The target is ribonuclease P protein component 4 from Methanosphaera stadtmanae: MSRRKRPNWINTIALERMQILFEQAEKEFSKHPERSDRYVKLTRNISTKYNIPLPNYWRGRFCKNCNKFLKPGSNLRVRLSNNTISRKCLECGDLKKVPYTKKN

The starting design is a 68-residue minibinder: QENDENIDAEYEKESAYAADMLYQVVKERKKDLIIEFIRYLIRLLKKGKDIENIRKLLRIAIRLLEEQ

Folding the sequences together gives this model.
């Protein structure tokens, strides 16, 4: 007897909290990056607890390897080289590359 | 040796975010997303900030579109 669907207002509250946490993570990053990292952890816990995917604005804003908040141009470096784009977390060194030219 | 083009993230916040967006667009390679990203880059160019970095991103995005 479970077919239980979460009421829409619970999802709305969870999404609002994730947005507040994002805004705080962005605001606090320059002076208190450890608080921003805690907000990432809190946001991921909300997402897991309520089984709600992270909103798109959180995409790429934390490192999946070290779980720290990422700010492009600060602790996240994107480089263009020959035929690839690389994306590096400067906190743990996690590096991802994608080819951008056609060649196959 | 290598034609590395660093995005100057030190004082051009919009280009750093745009570079990360290009990474996501290249990863997905959906034509509609590439077109919308190109439109976004053109709007950034009209603002007149960080023009050289945005041009580099635009060149890559256009090439990506041509390959689709």
């Amino acid at each position: 007897m479970s077919r239980r669907k979460r009421p829409n207002w619970i999802n709305t509250i969870a999404l609002e909290r994730m947005q507040i946490l994002f805004e705080q993570a962005e605001k606090e990053f320059s002076k208190h990056p450890e608080r921003s990292d805690r907000y990432v952890k809190l946001t991921r816990n909300i997402s897991t607890k309520y089984n709600i995917p992270l909103p798109n604005y959180w995409r790429g804003r934390f490192c999946k390897n070290c779980n720290k908040f990422l700010k492009p141009g600060s602790n996240l470096r994107v480089r263009l080289s020959n035929n690839t784009i690389s994306r590096k977390c400067l906190e743990c060194g996690d590096l991802k590359k994608v080819p951008y030219t056609k060649k196959n | 040796q290598e034609n590395d083009e660093n995005i100057d993230a030190e004082y051009e916040k919009e280009s750093a975010y745009a570079a990360d967006m290009l990474y996501q667009v290249v990863k997905e390679r959906k034509k509609d997303l590439i077109i919308e990203f190109i439109r976004y880059l053109i709007r950034l160019l009209k603002k007149g900030k960080d023009i050289e970095n945005i041009r580099k991103l635009l060149r890559i995005a256009i090439r990506l579109l041509e390959e689709q």

The site combines target strands, bearing V78, L80, I85, R87 and V98, with loops that present P72, Y100 and the positively charged R59, R61 and K71. The binder lays its first helix across this surface, while its third helix reaches target L80, Y100 and K102. All structures and binding outcomes here are computed predictions, not measurements. Each trial edits the best binder so far, the incumbent, and its edits carry forward only if it takes over.

Do E2H and R63W leave the binder binding the target better or worse than the incumbent? Neither; predicted binding is about equal. Binder position 2 finds no lasting partner either way. In the third helix, W63 rests against target Y100, which the arginine only grazed, but binder E67 loses target K102, so gain and loss may cancel.

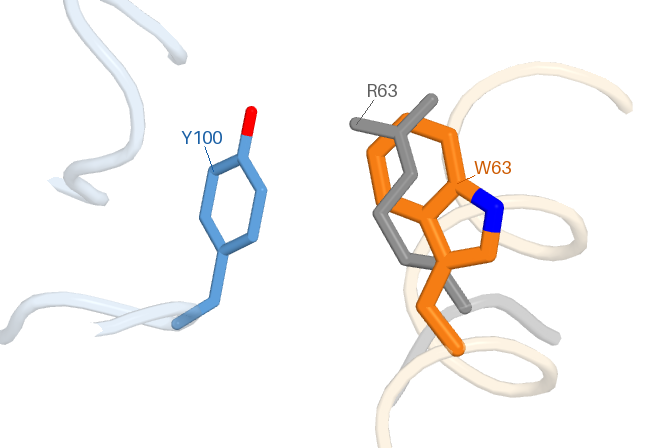
R63W beside target Y100, with the old side chain in gray, the new one in orange and the target in blue. Dashes in these pictures mark polar contacts in a single prediction; the description keeps to bonds found in a majority of the models.

What happens to binding if we go with N3S, D4E, E5M and N6W? It is predicted to weaken slightly. The binder's opening loop, previously almost free, now engages: E4 hydrogen-bonds to target S81, M5 pairs backbones with target L80, and W6 leans on target R79. Meanwhile the third helix gives up contacts with target L80 and K102, which may outweigh those additions.

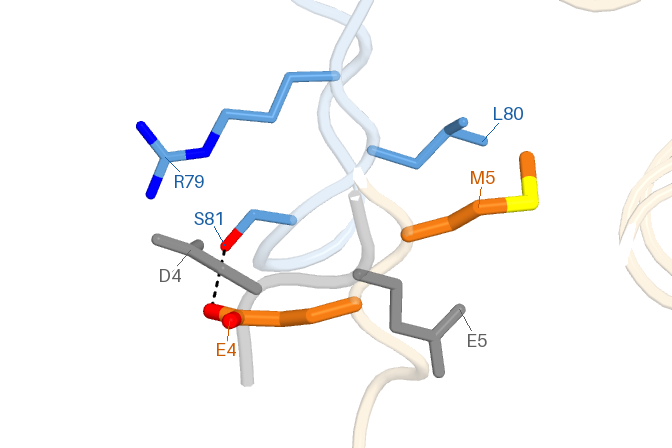
D4E and E5M near target R79, L80 and S81.

Would A9L and E67Y strengthen the binder's grip? No, modelled binding stays roughly where it was. Binder L9, like the alanine, makes no steady contact. Y67 keeps the glutamate's contact with target K102 and adds T101, but covering more of this loop brings no evident benefit.

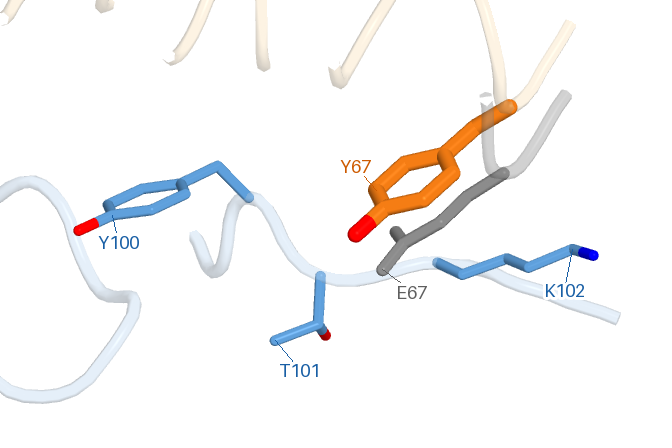
E67Y with target Y100, T101 and K102.

Is binding better or worse with D4E and I60M? Neither, according to the prediction. Binder M60 sits against target L80 and Y100 just as isoleucine did, suggesting that either hydrophobic shape serves. In the loop, position 4 loses its faint touch on target residues 79 to 81.

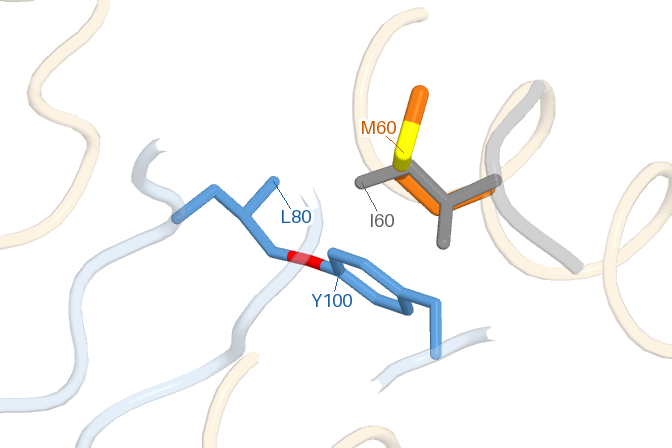
I60M alongside target L80 and Y100.

What happens with N3H and Y17L? Predicted binding gets weaker. In the first helix, binder Y17 hydrogen-bonds to target R61 and lies against both R61 and P72, whereas leucine scarcely reaches them. Binder position 3 has no steady contact before or after, so losing the tyrosine is the likelier cause. Flat aromatic rings generally fit well against proline and arginine.

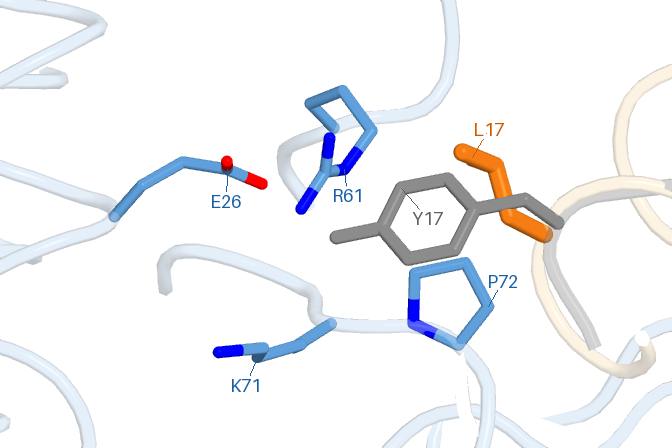
Y17L among target E26, R61, K71 and P72.

Would I7L and E67W tighten the grip? No, computed binding barely moves. Binder position 7 still only brushes the target. W67 spreads across target Y100, T101 and K102, where glutamate met K102 alone, so once again a ring at this end of the third helix adds contact without a clear return.

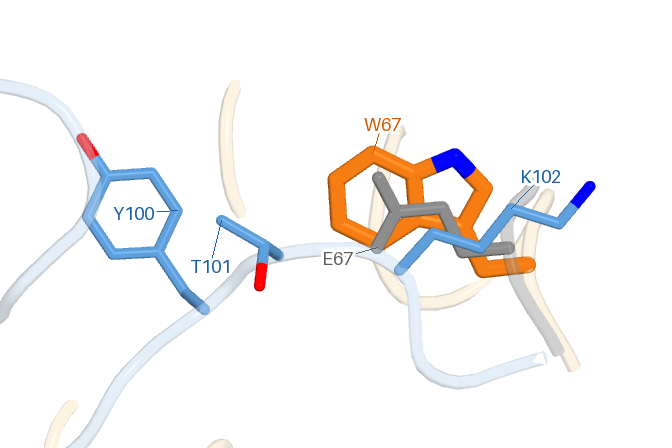
E67W next to target Y100, T101 and K102.

Do D4S and Y17W leave binding better or worse? Neither; the modelled result is about equal. Binder position 4 loses its light contacts. W17 gives up the tyrosine's hydrogen bond to target R61 but stays against R61 and P72. Set beside the leucine result, this suggests that the ring matters more than the hydrogen bond.

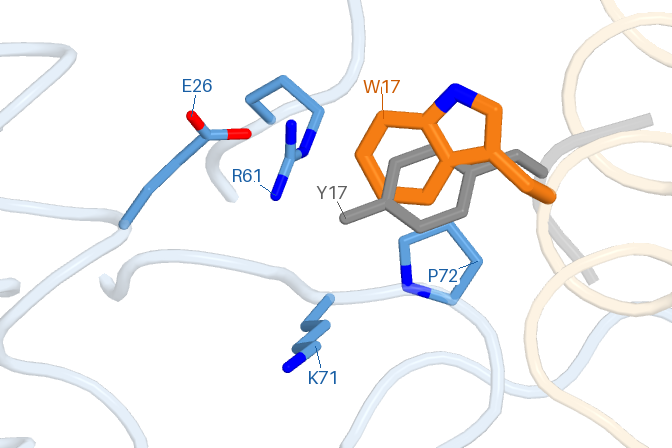
Y17W with target E26, R61, K71 and P72.

What becomes of binding with N3Q and D20Q? It is predicted to stay roughly unchanged. In the first helix, binder D20 forms a salt bridge with target R87. Glutamine hydrogen-bonds to R87 instead and also reaches the target backbone at R59 and G60, while binder Q3 pairs backbones with target S81. A negative charge at position 20 therefore looks replaceable.

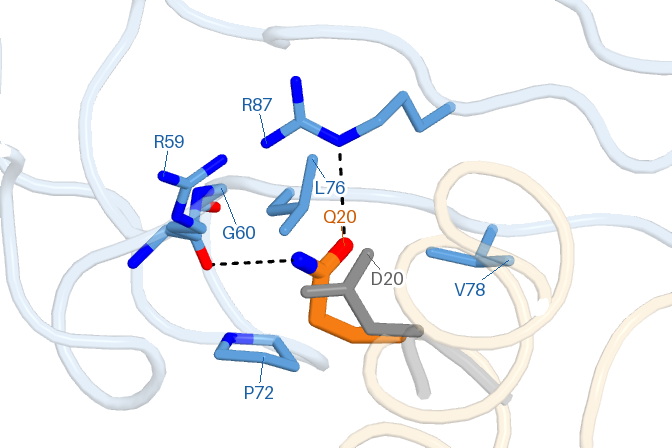
D20Q amid target R59, G60, P72, L76 and R87.

Would Y11M, E12S, V26A and K47E strengthen the grip? Yes, predicted binding strengthens, and this design becomes the incumbent. In the first helix, binder V26 presses on target I85, V98 and Y100, whereas alanine only skims I85 and V98. Binder R63 and L64 now settle on target Y100, perhaps because the smaller residue leaves room for the third helix. Binder M11 grazes target V78, and positions 12 and 47 have no steady partner. No single edit can take the credit.

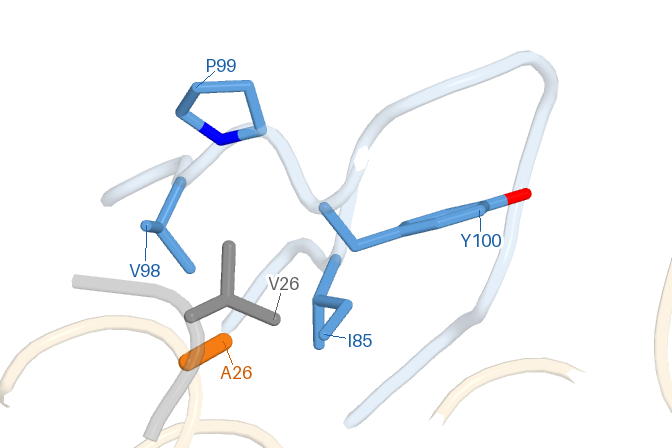
V26A near target I85, V98, P99 and Y100.

Do D4V, N6H, Y17M and L22I leave binding better or worse than the incumbent's? Far worse, by prediction. In the incumbent, binder Y17 hydrogen-bonds to target E26 and rests on P72; methionine keeps only the P72 contact. Binder I22 meets target I85 as leucine did, and V4 and H6 pick up target S81 and R79. The missing ring may contribute, as may a branched isoleucine less suited to a helix, but the contacts do not explain so large a drop.

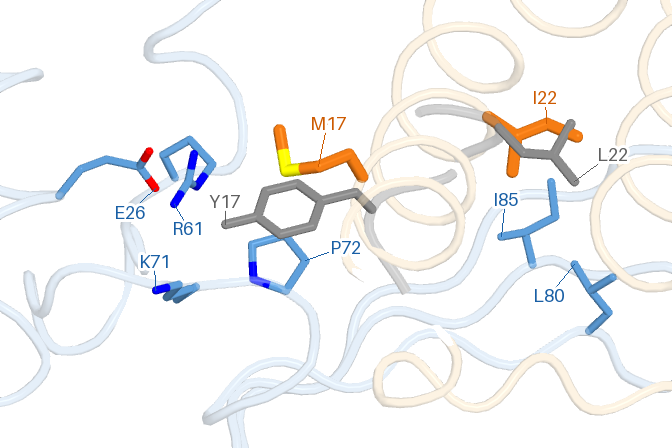
Y17M and L22I with target E26, R61, P72 and I85.

What happens if we choose K13E and Y17E? Modelled binding gets weaker. Binder K13 sits near the like charge of target K71, and E13 turns that into a salt bridge. However, binder E17 loses the hydrogen bond to target E26, though it still touches P72, and binder D20 slips off that proline. Removing the ring plausibly costs more than the new charge pair returns.

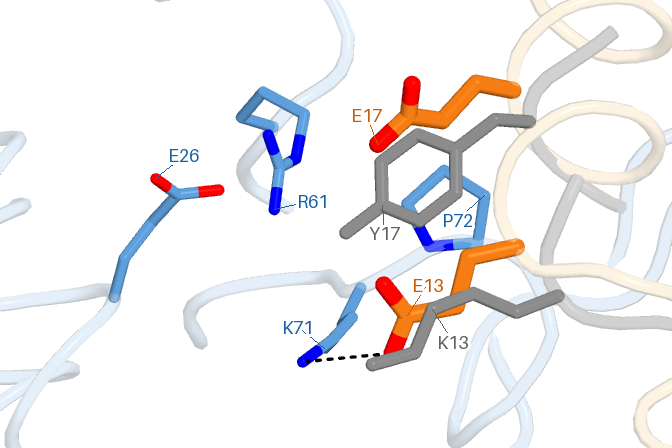
Y17E and K13E beside target E26, R61, K71 and P72.

Would D4S, I7W, A16M and D20M give a firmer hold? No, predicted binding stays about level. Binder M20 trades the salt bridge with target R87 for broad contact with target Y57, G60, R61, P72 and L76. Binder M16 extends from target P72 to G73, W7 stays on target L80, and S4 meets target S81. The extra packing may just offset the lost polar bonds, which include that between binder Y17 and target E26.

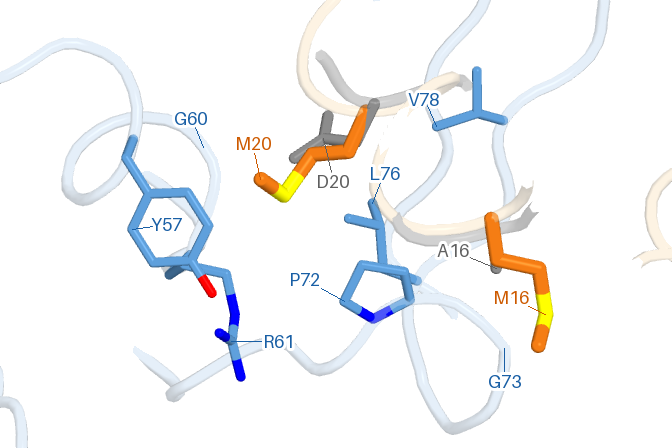
D20M and A16M among target Y57, G60, R61, P72, G73 and L76.

Is the binder better or worse off with N6D and K27E? Neither; computed binding looks about equal. Both positions previously touched the target only lightly. Now binder D6 forms a salt bridge with target R79, and E27 forms one with target R59. Such pairs may earn little when water already solvates the charges well.

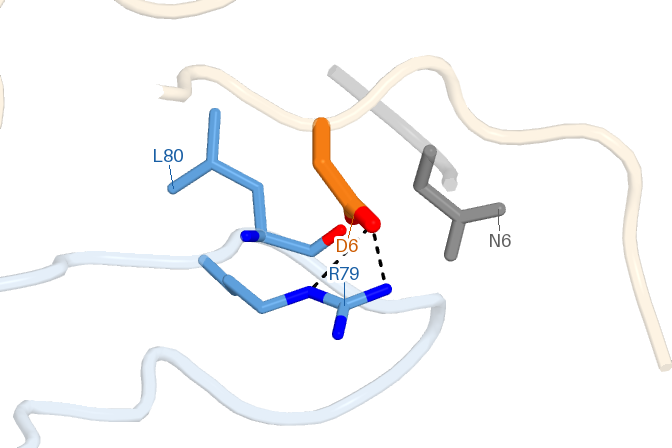
N6D near target R79 and L80, with the old binder laid onto the new pose.

What do Y17F and D20F do to binding? Very little, the prediction says. Binder F17 leaves target E26 and P72 for Y57. F20 loses the salt bridge with target R87 and covers the same patch that methionine did. Again an aromatic residue at 17 is tolerated, and again hydrophobic bulk at 20 comes with no net gain.

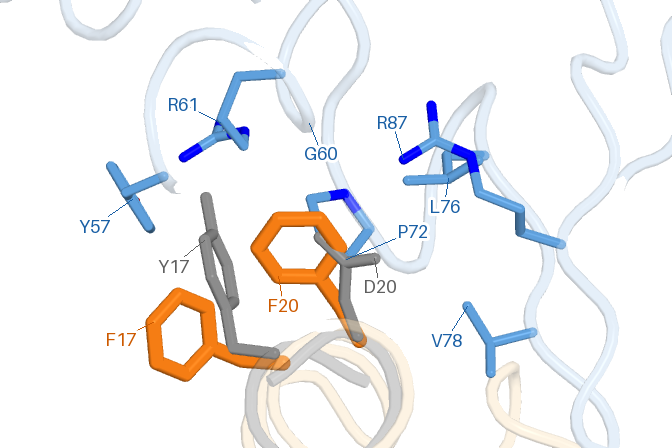
D20F and Y17F with target Y57, G60, R61, P72, L76 and R87.

Would D20L, Q24E, R63H and E67Y strengthen the grip? No, the predicted grip is far weaker, and the binder shifts on the target. The salt bridge with target R87 passes from binder position 20 to E24, while L20 lies against target G60, P72, L76 and R87. In the third helix, H63 lacks the arginine's contact with target Y100, and Y67 slides toward target K103. Binder I7 and I60 both lose target L80. Since other hydrophobic residues are tolerated at 20, the lost aspartate alone seems an unlikely explanation.

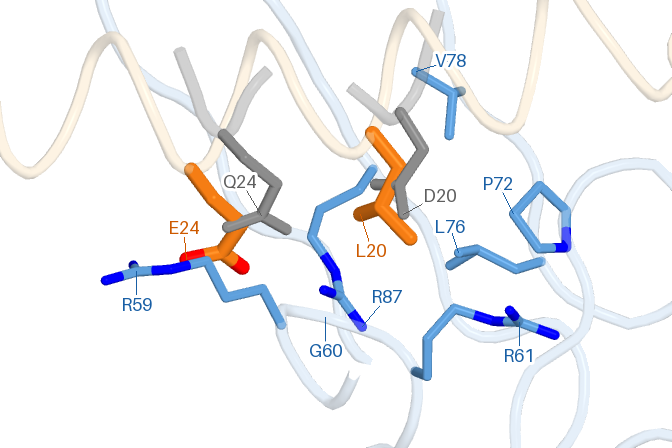
D20L and Q24E amid target R59, G60, P72, L76 and R87.

Do D20N and Q24F leave binding better or worse? Better, as modelled, and both edits pass into the incumbent. In the first helix, binder Q24 only brushes target R59, G60 and R87, whereas phenylalanine lies against all of them. Binder N20 stays on target P72 and holds R87 by a hydrogen bond in place of the salt bridge. A ring probably suits the flat faces and long stems of these arginines, though the two edits are not tested separately.

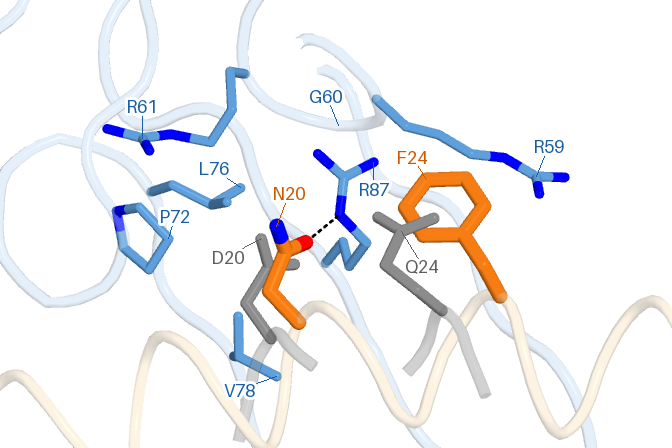
D20N and Q24F amid target R59, G60, P72, L76 and R87.

What happens to binding with K13G and L33E? It is predicted to improve, making this design the incumbent. G13 removes the positive charge near target K71. In the second helix, E33 forms a salt bridge with target R59, taking over from binder E28, where leucine had no steady contact. The opening loop also docks: binder D8 pairs with target R79, A9 bonds to the backbone of target L80, and E10 rests on target R77. Glycine's flexibility may allow this, but either edit could drive the gain.

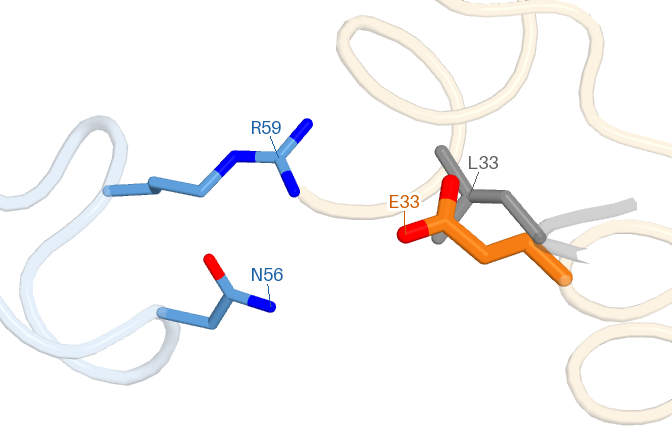
L33E beside target N56 and R59.

Would A9F and R63V tighten the hold? No, they weaken predicted binding. Binder A9 pairs backbones with target L80, but F9 pairs with target V78 and lies against both, while binder M11 loses its hold on those residues. The loop appears to slide along the target strand, perhaps into a poorer alignment. Binder V63 also scarcely reaches target T101, where the arginine rested, so the cause may be shared.

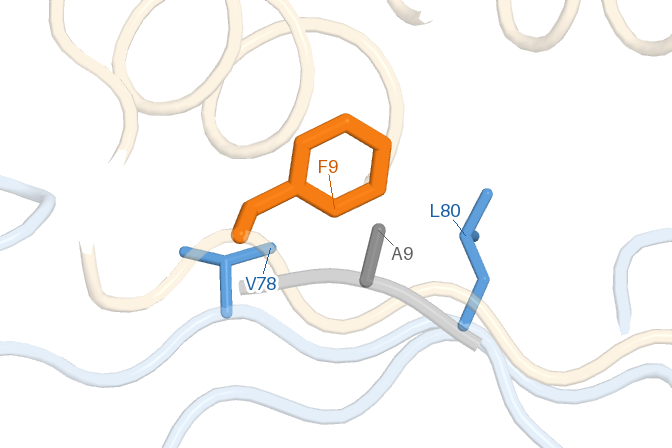
A9F near target V78 and L80, with the old binder laid onto the new pose.

The best design overall carries Y11M, E12S, K13G, D20N, Q24F, V26A, L33E and K47E. It is predicted to bind far better than the start, with a confidently modelled interface: QENDENIDAEMSGESAYAANMLYFVAKERKKDEIIEFIRYLIRLLKEGKDIENIRKLLRIAIRLLEEQ

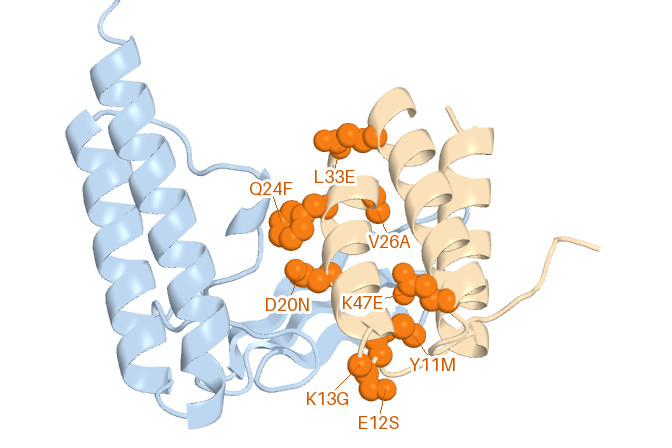
The whole final complex, with the target in pale blue, the binder in pale orange and the side chains that differ from the start as orange spheres.

Against this target, the predictions favor an interface carried by the binder's first helix. Position 17 appears to need an aromatic ring near target P72, since tyrosine, tryptophan and phenylalanine are all tolerated. Position 20 is permissive, and does best as asparagine bonded to target R87 together with phenylalanine at 24, against target R59, G60 and R87. A small residue at 26 belongs to a favored combination. Binder A19, L22 and Y23 cover target V78, I85 and V98, though their individual worth is untested.

Around that helix, the favored design places hydrophobic L57, I60 and L64 over target L80 and Y100, a glutamate at 33 facing target R59, and glycine at 13. Its opening loop pairs backbones with the target strand through binder A9 and M11.

The predictions argue against losing the ring at 17, and against combinations that pull the binder off target L80 or displace binder M11. Histidine and valine at 63 appear only in poorer designs, always alongside other edits. Rings at 67, extra salt bridges and additional loop contacts do not reliably improve predicted binding, so each new contact has to be weighed against what it displaces.